Target, a glyoxalase/bleomycin resistance/dioxygenase family protein: MATIQNITFACDEPVRLAEFWEAALGYGRPEFPEEFLREIDAAIERGELDPTAWAMLVPPDGRGPRLLFRRRPKTREAEVERLVGLGATVVETKSQRVAPVEETWTVMKDPEGNGFCVQ

Starting design, a 63-residue minibinder: MSPQEKFALRIYELMIELGLPDDAEQFARDVEAYRRRSGSGGKLQLWDVMVALYDLWQRAKAR

The two are predicted to dock like this:
Amino acid sequence: MATIQNITFACDEPVRLAEFWEAALGYGRPEFPEEFLREIDAAIERGELDPTAWAMLVPPDGRGPRLLFRRRPKTREAEVERLVGLGATVVETKSQRVAPVEETWTVMKDPEGNGFCVQ
Amino acid sequence: MSPQEKFALRIYELMIELGLPDDAEQFARDVEAYRRRSGSGGKLQLWDVMVALYDLWQRAKAR
């Protein structure tokens, strides 16, 4: 029997949305050993981790999926990278300039070959 | 190396220092698996590393 291990939310404010669901569902935050917490904190101080870009909630008794909250991609390039990782392919990136406006979009195909654009 | 890759490497090295080489290798495999599945164009993301770390710790607690 297949089980759902993670439910992922793309959102603008992962930490705030996680606070809501933590209260609503009685879920908890993941716990880590002190050694790992120190490395996490150090990475945040070095600018290697953005603690506002994601959040994670875990079920209180380990029963059920974890909830992952990720900041929604803010740029066309980031969204294209995300979709390629899910199995989409890039056809081309186009630009058109009609002064003073320039538009750029990426033409892609989903795993079934259906075309769509990301702008 | 990207910031996420640097962090993952430090976690791997920490596990080696703690005498957990099998766990370090499993962490590396999990990070790679999540990277491929996360849809990020092959770029490692923060959540890939954090989920892999959580999974590792949950397995360690179960032992």
């Amino acid at each position: 029997m297949a089980t759902i291990q993670n439910i992922t939310f793309a959102c603008d404010e992962p930490v705030r949305l996680a606070e809501f669901w933590e209260a609503a569902l009685g879920y908890g935050r993941p716990e880590f050993p002190e050694e790992f917490l120190r490395e996490i904190d150090a990475a945040i101080e070095r600018g290697e981790l953005d603690p506002t870009a994601w959040a994670m909630l875990v079920p209180p008794d380990g029963r059920g999926p974890r909830l992952l909250f990720r900041r929604r991609p803010k740029t066309r390039e980031a969204e294209v990278e995300r979709l390629v990782g899910l199995g989409a392919t890039v056809v081309e990136t186009k630009s058109q300039r009609v002064a003073p406006v320039e538009e750029t979009w990426t033409v892609m195909k989903d795993p079934e070959g259906n075309g769509f654009c990301v702008q | 190396m990207s910031p996420q890759e640097k962090f993952a490497l430090r976690i791997y090295e920490l596990m080696i220092e703690l005498g957990l080489p099998d766990d370090a290798e499993q962490f590396a495999r999990d990070v790679e698996a999540y990277r491929r599945r996360s849809g990020s164009g092959g770029k490692l993301q923060l959540w890939d590393v954090m989920v892999a770390l959580y999974d590792l710790w949950q397995r360690a607690k179960a032992r």

The site spans a target helix (E35, F36, E39, I40, A43), nearby loops (including P30 to P33, E48 and L49) and strands bearing W54, M56, R66, L68 and R70. The binder's first helix lies along the target helix, while its third reaches across the loops and strands. All structures and binding effects here come from a model, and experiments might show something different.

## R10Q

What happens when R10, in the binder's first helix, becomes a neutral glutamine?

Predicted affinity holds steady, so the starting design stays. R10 forms a salt bridge with target E48 but also rests against the like-charged target R46, whereas Q10 has no lasting contact. Losing an attraction and a repulsion together may roughly balance out.

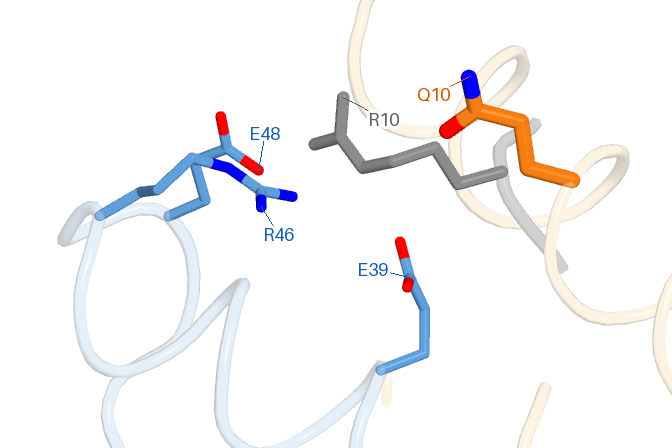
R10Q, with the old side chain in gray, the new one in orange, and target E39, R46 and E48 in blue. Dashes in these pictures mark polar contacts in a single prediction; the text goes by what most predictions agree on, which may be fewer bonds.

## G39I

Does it matter if G39, in a binder loop, becomes isoleucine?

By the model, the variant is about as likely to bind as the starting design and is not kept. Neither residue touches the target consistently, so the added hydrophobic side chain apparently finds no partner.

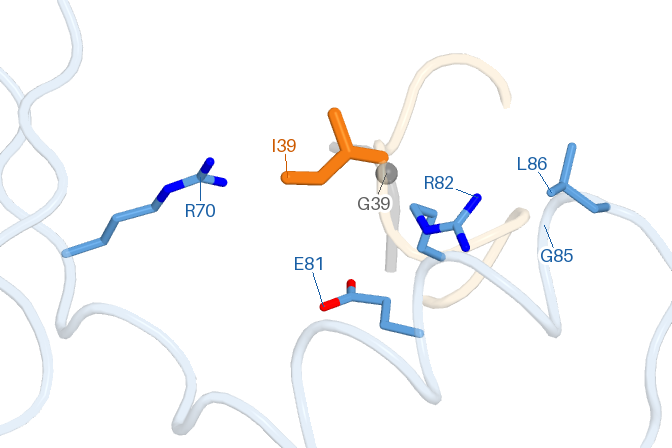
G39I, shown with target R70, E81, R82, G85 and L86.

## L53V

How does shortening L53 to valine, in the binder's third helix, affect the design?

Predicted affinity is essentially unchanged, and leucine stays. Valine still reaches target F32 and F36, and binder L56 now meets F36 too. The smaller hydrophobic residue seems sufficient for this aromatic patch.

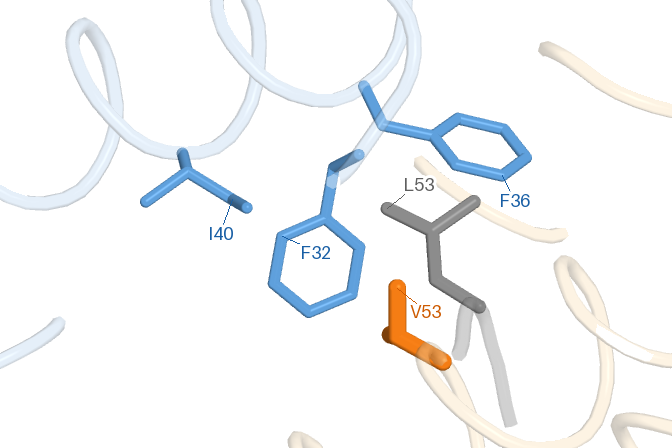
L53V with target F32, F36 and I40.

## R10M

What about methionine in place of binder R10?

Predicted affinity falls, and the mutation is dropped. The salt bridge to target E48 disappears, and methionine only grazes target E39 and R46. Glutamine loses that bridge without penalty, so the likelier problem is a nonpolar side chain among charged neighbors.

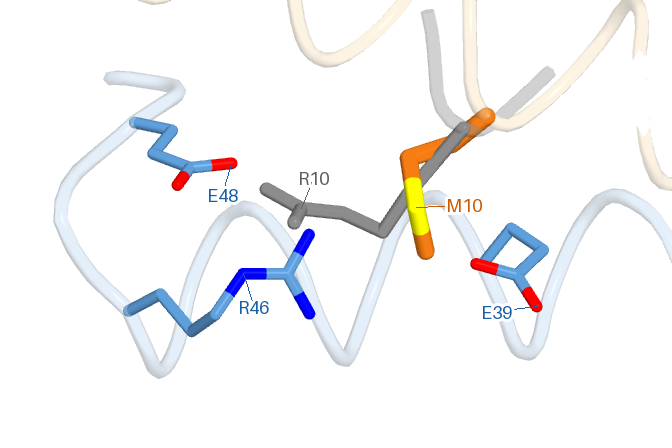
R10M with target E39, R46 and E48.

## D55E

What does lengthening D55 to glutamate do in the binder's third helix?

The modelled likelihood of binding stays level, so aspartate remains. Both acids form a salt bridge with target R66, and glutamate also lies against it. The shared charge probably matters more than the extra reach.

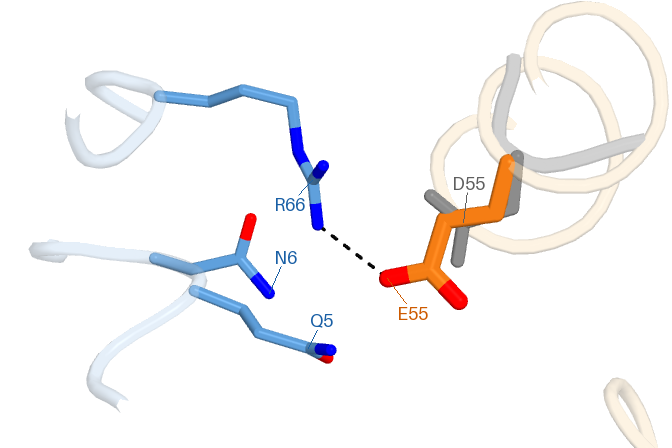
D55E with target Q5, N6 and R66.

## W47Y

How does tyrosine compare with W47 in the binder's third helix?

The two are about equal in predicted affinity, and the variant is set aside. Tyrosine rests against target R70 just as tryptophan does, so exchanging one aromatic ring system for another leaves the contacts as they were.

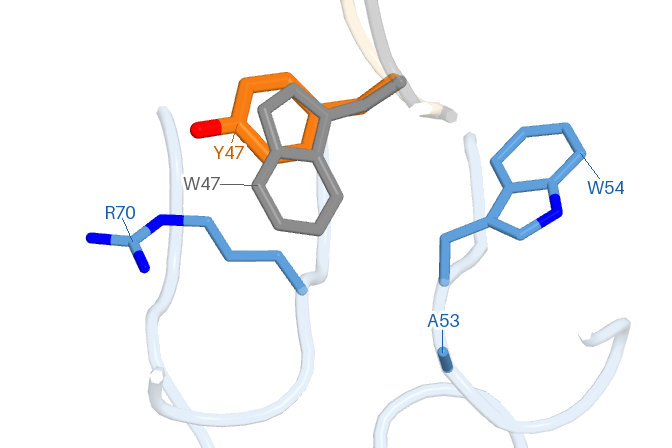
W47Y with target A53, W54 and R70.

## M50Y

What if M50, also in the binder's third helix, becomes tyrosine?

This variant is less likely to bind, by the model, so methionine stays. Both residues touch target F32, I40 and W54, and the contacts alone do not explain the loss. A flexible, nonpolar chain may fit this hydrophobic cluster better than a rigid ring with a hydroxyl.

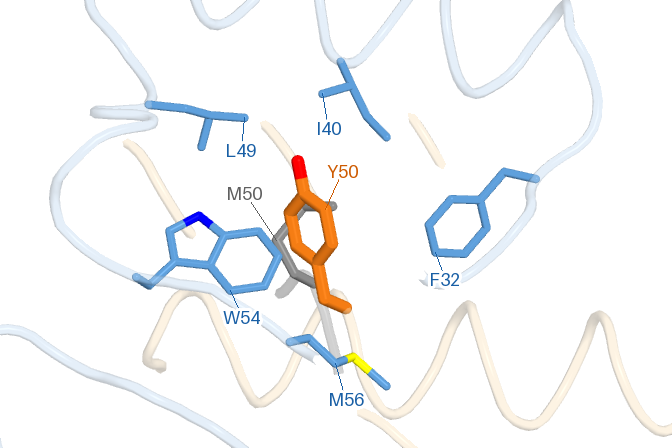
M50Y with target F32, I40, L49, W54 and M56.

## Y54R

How does the design fare with arginine replacing Y54 in its third helix?

Its predicted affinity falls, and tyrosine is retained. Y54 lies against target P30, F32, M56, V58 and R66. Arginine loses P30 and brings a positive charge close to R66. Giving up the ring on a largely nonpolar surface probably hurts, and repulsion may add to the cost. A new salt bridge from binder K61 to target E31 does not make up for it.

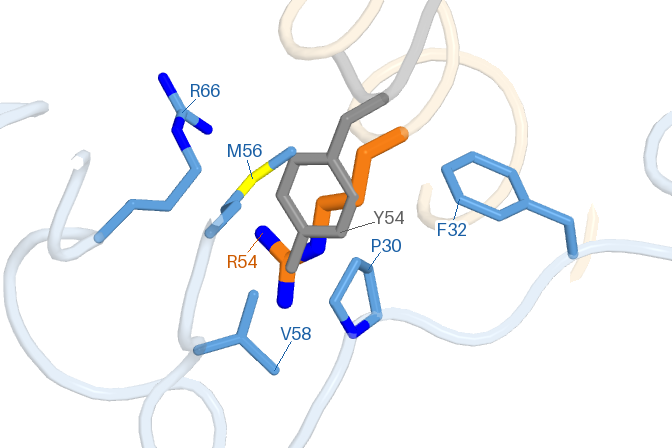
Y54R with target P30, F32, M56, V58 and R66.

## S38Y

What comes of enlarging S38, in the binder's second helix, to tyrosine?

There is no clear change in predicted affinity, so serine stays. Serine has no stable contact here, while tyrosine reaches target T8 and R70. The first helix also trades contacts: binder L14, M15 and L18 gain some, while P3 and F7 lose some. These changes may cancel.

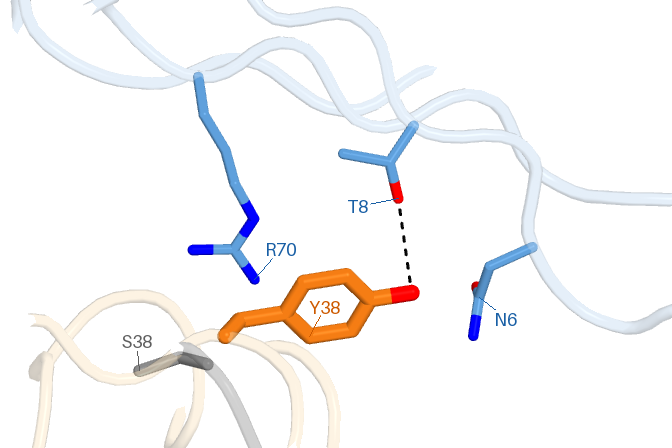
S38Y with target N6, T8 and R70.

## F7M

Does replacing F7 with methionine in the binder's first helix change anything?

The variant is about as likely to bind, by the model, and is not carried forward. F7 touches target E39, I40, A43 and L49, of which methionine keeps only E39 and A43. Further along, binder M15 and L18 pick up target P33, which may compensate.

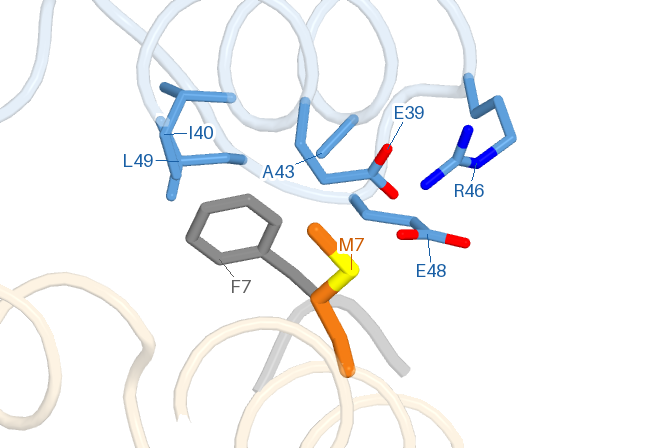
F7M with target E39, I40, A43, R46, E48 and L49.

## R10K

And if binder R10 becomes lysine?

Predicted affinity stays about the same, leaving the starting design as the best design so far. Lysine gives up target E48 and R46 and forms a salt bridge with target E39 instead. With arginine, glutamine and lysine level and methionine behind, this position appears to favor polarity without needing a particular partner.

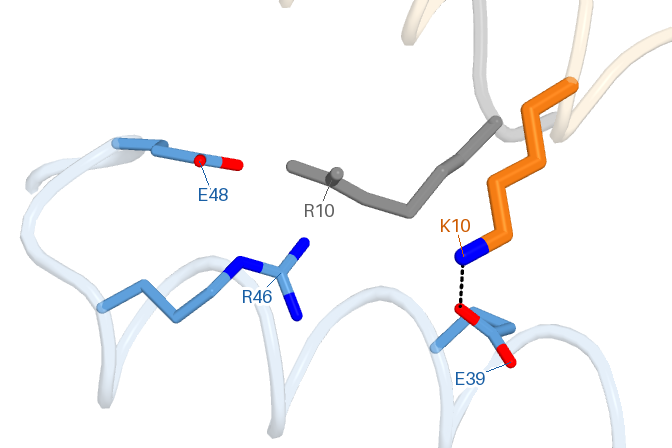
R10K with target E39, R46 and E48.

## M50V

What is the effect of valine at binder M50?

Predicted affinity falls, and the variant is discarded. Valine keeps target F32 and W54 but no longer reaches I40. Taken with the tyrosine result, this suggests that the cluster suits methionine's combination of length and flexibility.

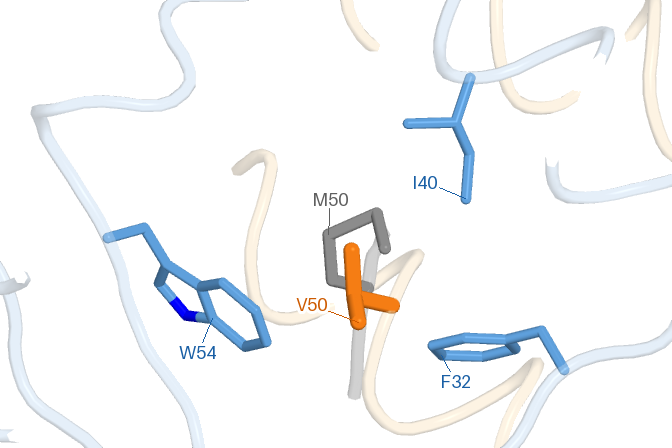
M50V with target F32, I40 and W54.

## Y54M

How does methionine do in place of binder Y54?

By the model, the design becomes less likely to bind, so Y54 stays. Methionine retains target P30, F32, M56 and R66 but misses V58, and binder M50 loses target F32. Since methionine is uncharged, repulsion cannot explain both losses at this position. The missing aromatic ring is a more plausible common cause.

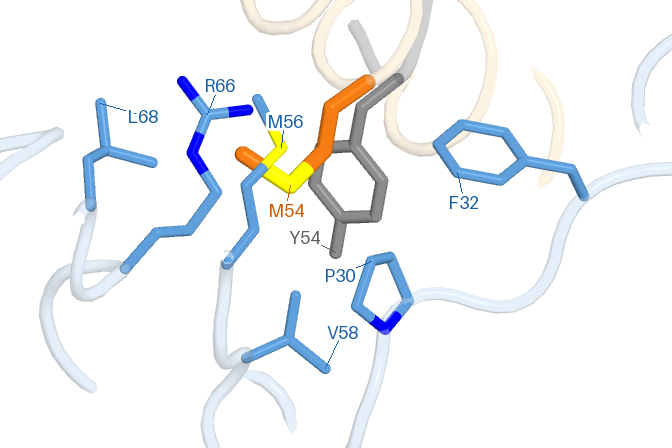
Y54M with target P30, F32, M56, V58, R66 and L68.

## W47L

What happens with leucine in place of binder W47?

Predicted affinity rises, and W47L becomes the best design so far. Tryptophan touches only target R70, while leucine meets W54, L68, F69 and R70. The compact, branched side chain seems to settle against the hydrophobic strand residues in a way that neither tryptophan nor tyrosine does. The gain comes even though binder W57 loses its hydrogen bond to the backbone of target E31.

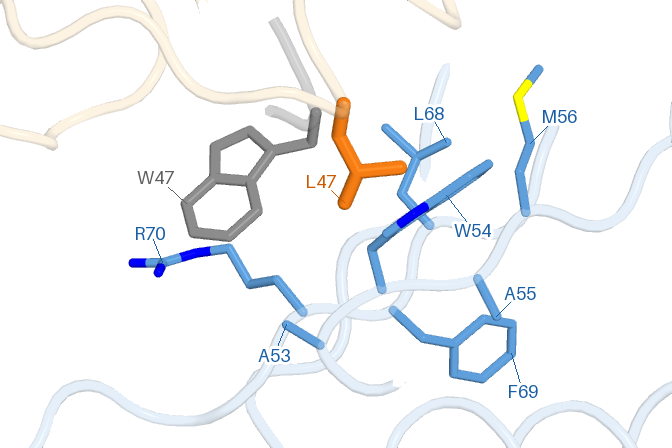
W47L with target residues including W54, L68, F69 and R70.

## L56F

With W47L in place, what does changing L56 to phenylalanine do in the binder's third helix?

The variant is more likely to bind, by the model, making W47L+L56F the best design so far. L56 has no persistent contact, but phenylalanine reaches target F36, and binder L18 now touches F36 as well. The larger ring probably helps enclose this aromatic target residue between the binder's first and third helices.

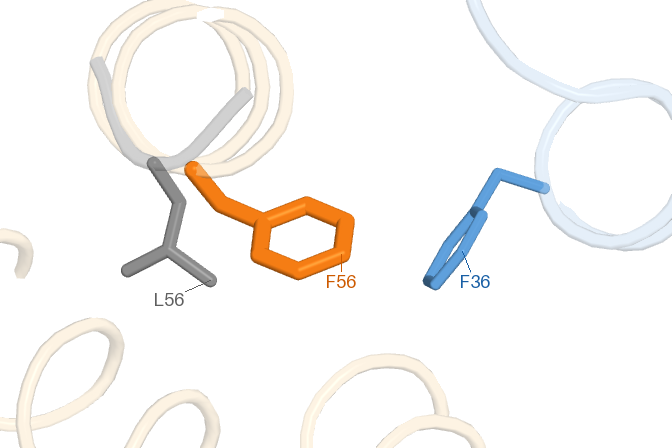
L56F with target F36.

## I11F

What if I11, in the first helix of W47L+L56F, also becomes phenylalanine?

Predicted affinity falls, so isoleucine stays. Either residue touches target F36 and E39, but with phenylalanine, binder F7, R10 and L18 lose their packing against target E39, R46 and F36, respectively. The bulkier ring may disturb how the helix sits, outweighing a new salt bridge between binder D48 and target R70.

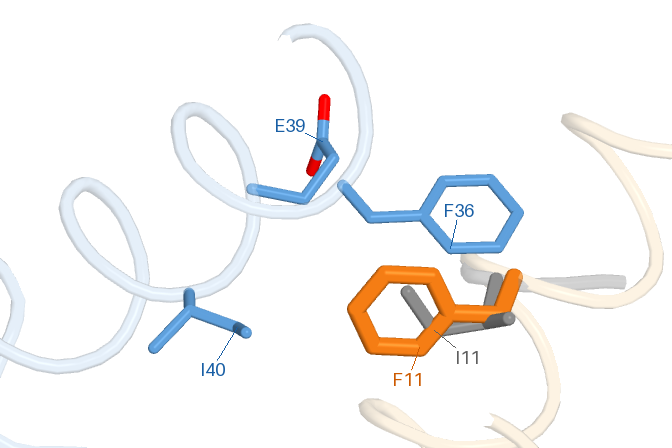
I11F with target F36, E39 and I40.

## Y54I

How does W47L+L56F respond to isoleucine at binder Y54?

It is less likely to bind, by the model, and the mutation is left out. Isoleucine holds on to target P30, F32 and M56 but loses V58 and R66. Binder L47 and V51 also lose target L68 and M56, respectively. Arginine, methionine and isoleucine each cover only part of tyrosine's patch, which suggests that its broad ring is what suits this surface.

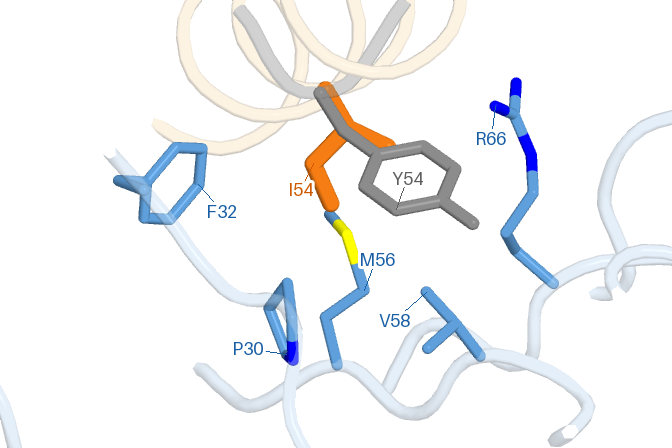
Y54I with target P30, F32, M56, V58 and R66.

## Q4N

What follows from shortening Q4 to asparagine, early in the first helix of W47L+L56F?

Predicted affinity rises, and the mutation is kept. Q4 makes no sustained contact, and asparagine only brushes target L49. Elsewhere, binder S38 gains a backbone hydrogen bond with target R70, and binder R10 leaves target R46 and E48. The local contacts do not explain the gain, which may be indirect.

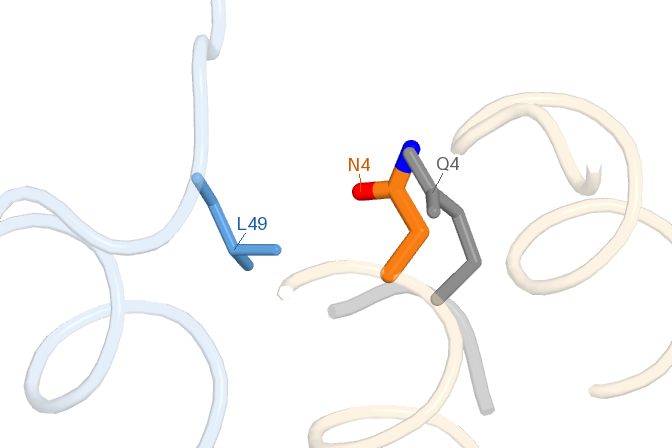
Q4N with target L49.

## The resulting design

The best design overall is Q4N+W47L+L56F: MSPNEKFALRIYELMIELGLPDDAEQFARDVEAYRRRSGSGGKLQLLDVMVALYDFWQRAKAR

By the model, it is far more likely to bind than the starting design, and its interface is predicted with confidence.

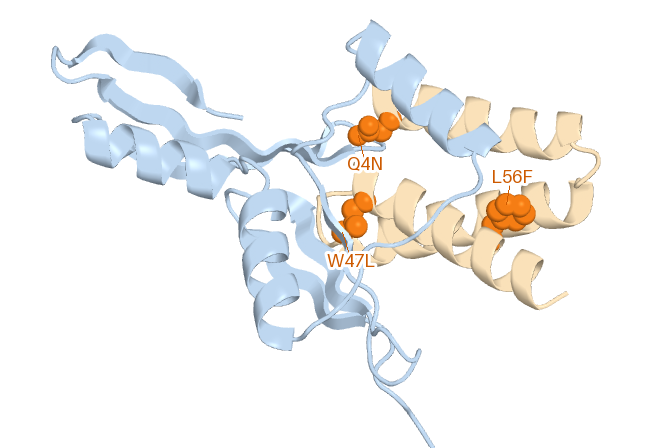
The final complex, with the target in pale blue, the binder in pale orange and the side chains changed by Q4N+W47L+L56F as orange spheres.

## What does this target want from a binder?

The predictions favor a hydrophobic face on the binder's third helix, with each side chain shaped to its spot. That means a compact leucine at 47 against target W54, L68 and R70, a long, flexible methionine at 50 among target F32, I40 and W54, and tyrosine at 54 across target P30, F32, M56 and V58. Binder L46, V51, L53 and W57 extend this face, with valine tolerated at 53, and either acid at 55 pairs with target R66.

They also favor surrounding target F36 with nonpolar side chains: phenylalanine at binder position 56, along with I11, L14, M15 and L18 from the first helix. Binder F7 covers more of the target helix, though methionine does about as well. Position 10 is best kept polar, and asparagine is preferred to glutamine at 4 for reasons that remain unclear.

The changes to avoid, by the model, are giving up the ring at binder position 54, placing valine or tyrosine at 50, enlarging 11 to phenylalanine, and putting methionine among the charges around 10. Size alone is a poor guide, since predicted affinity rises with a smaller side chain at 47 and a larger one at 56.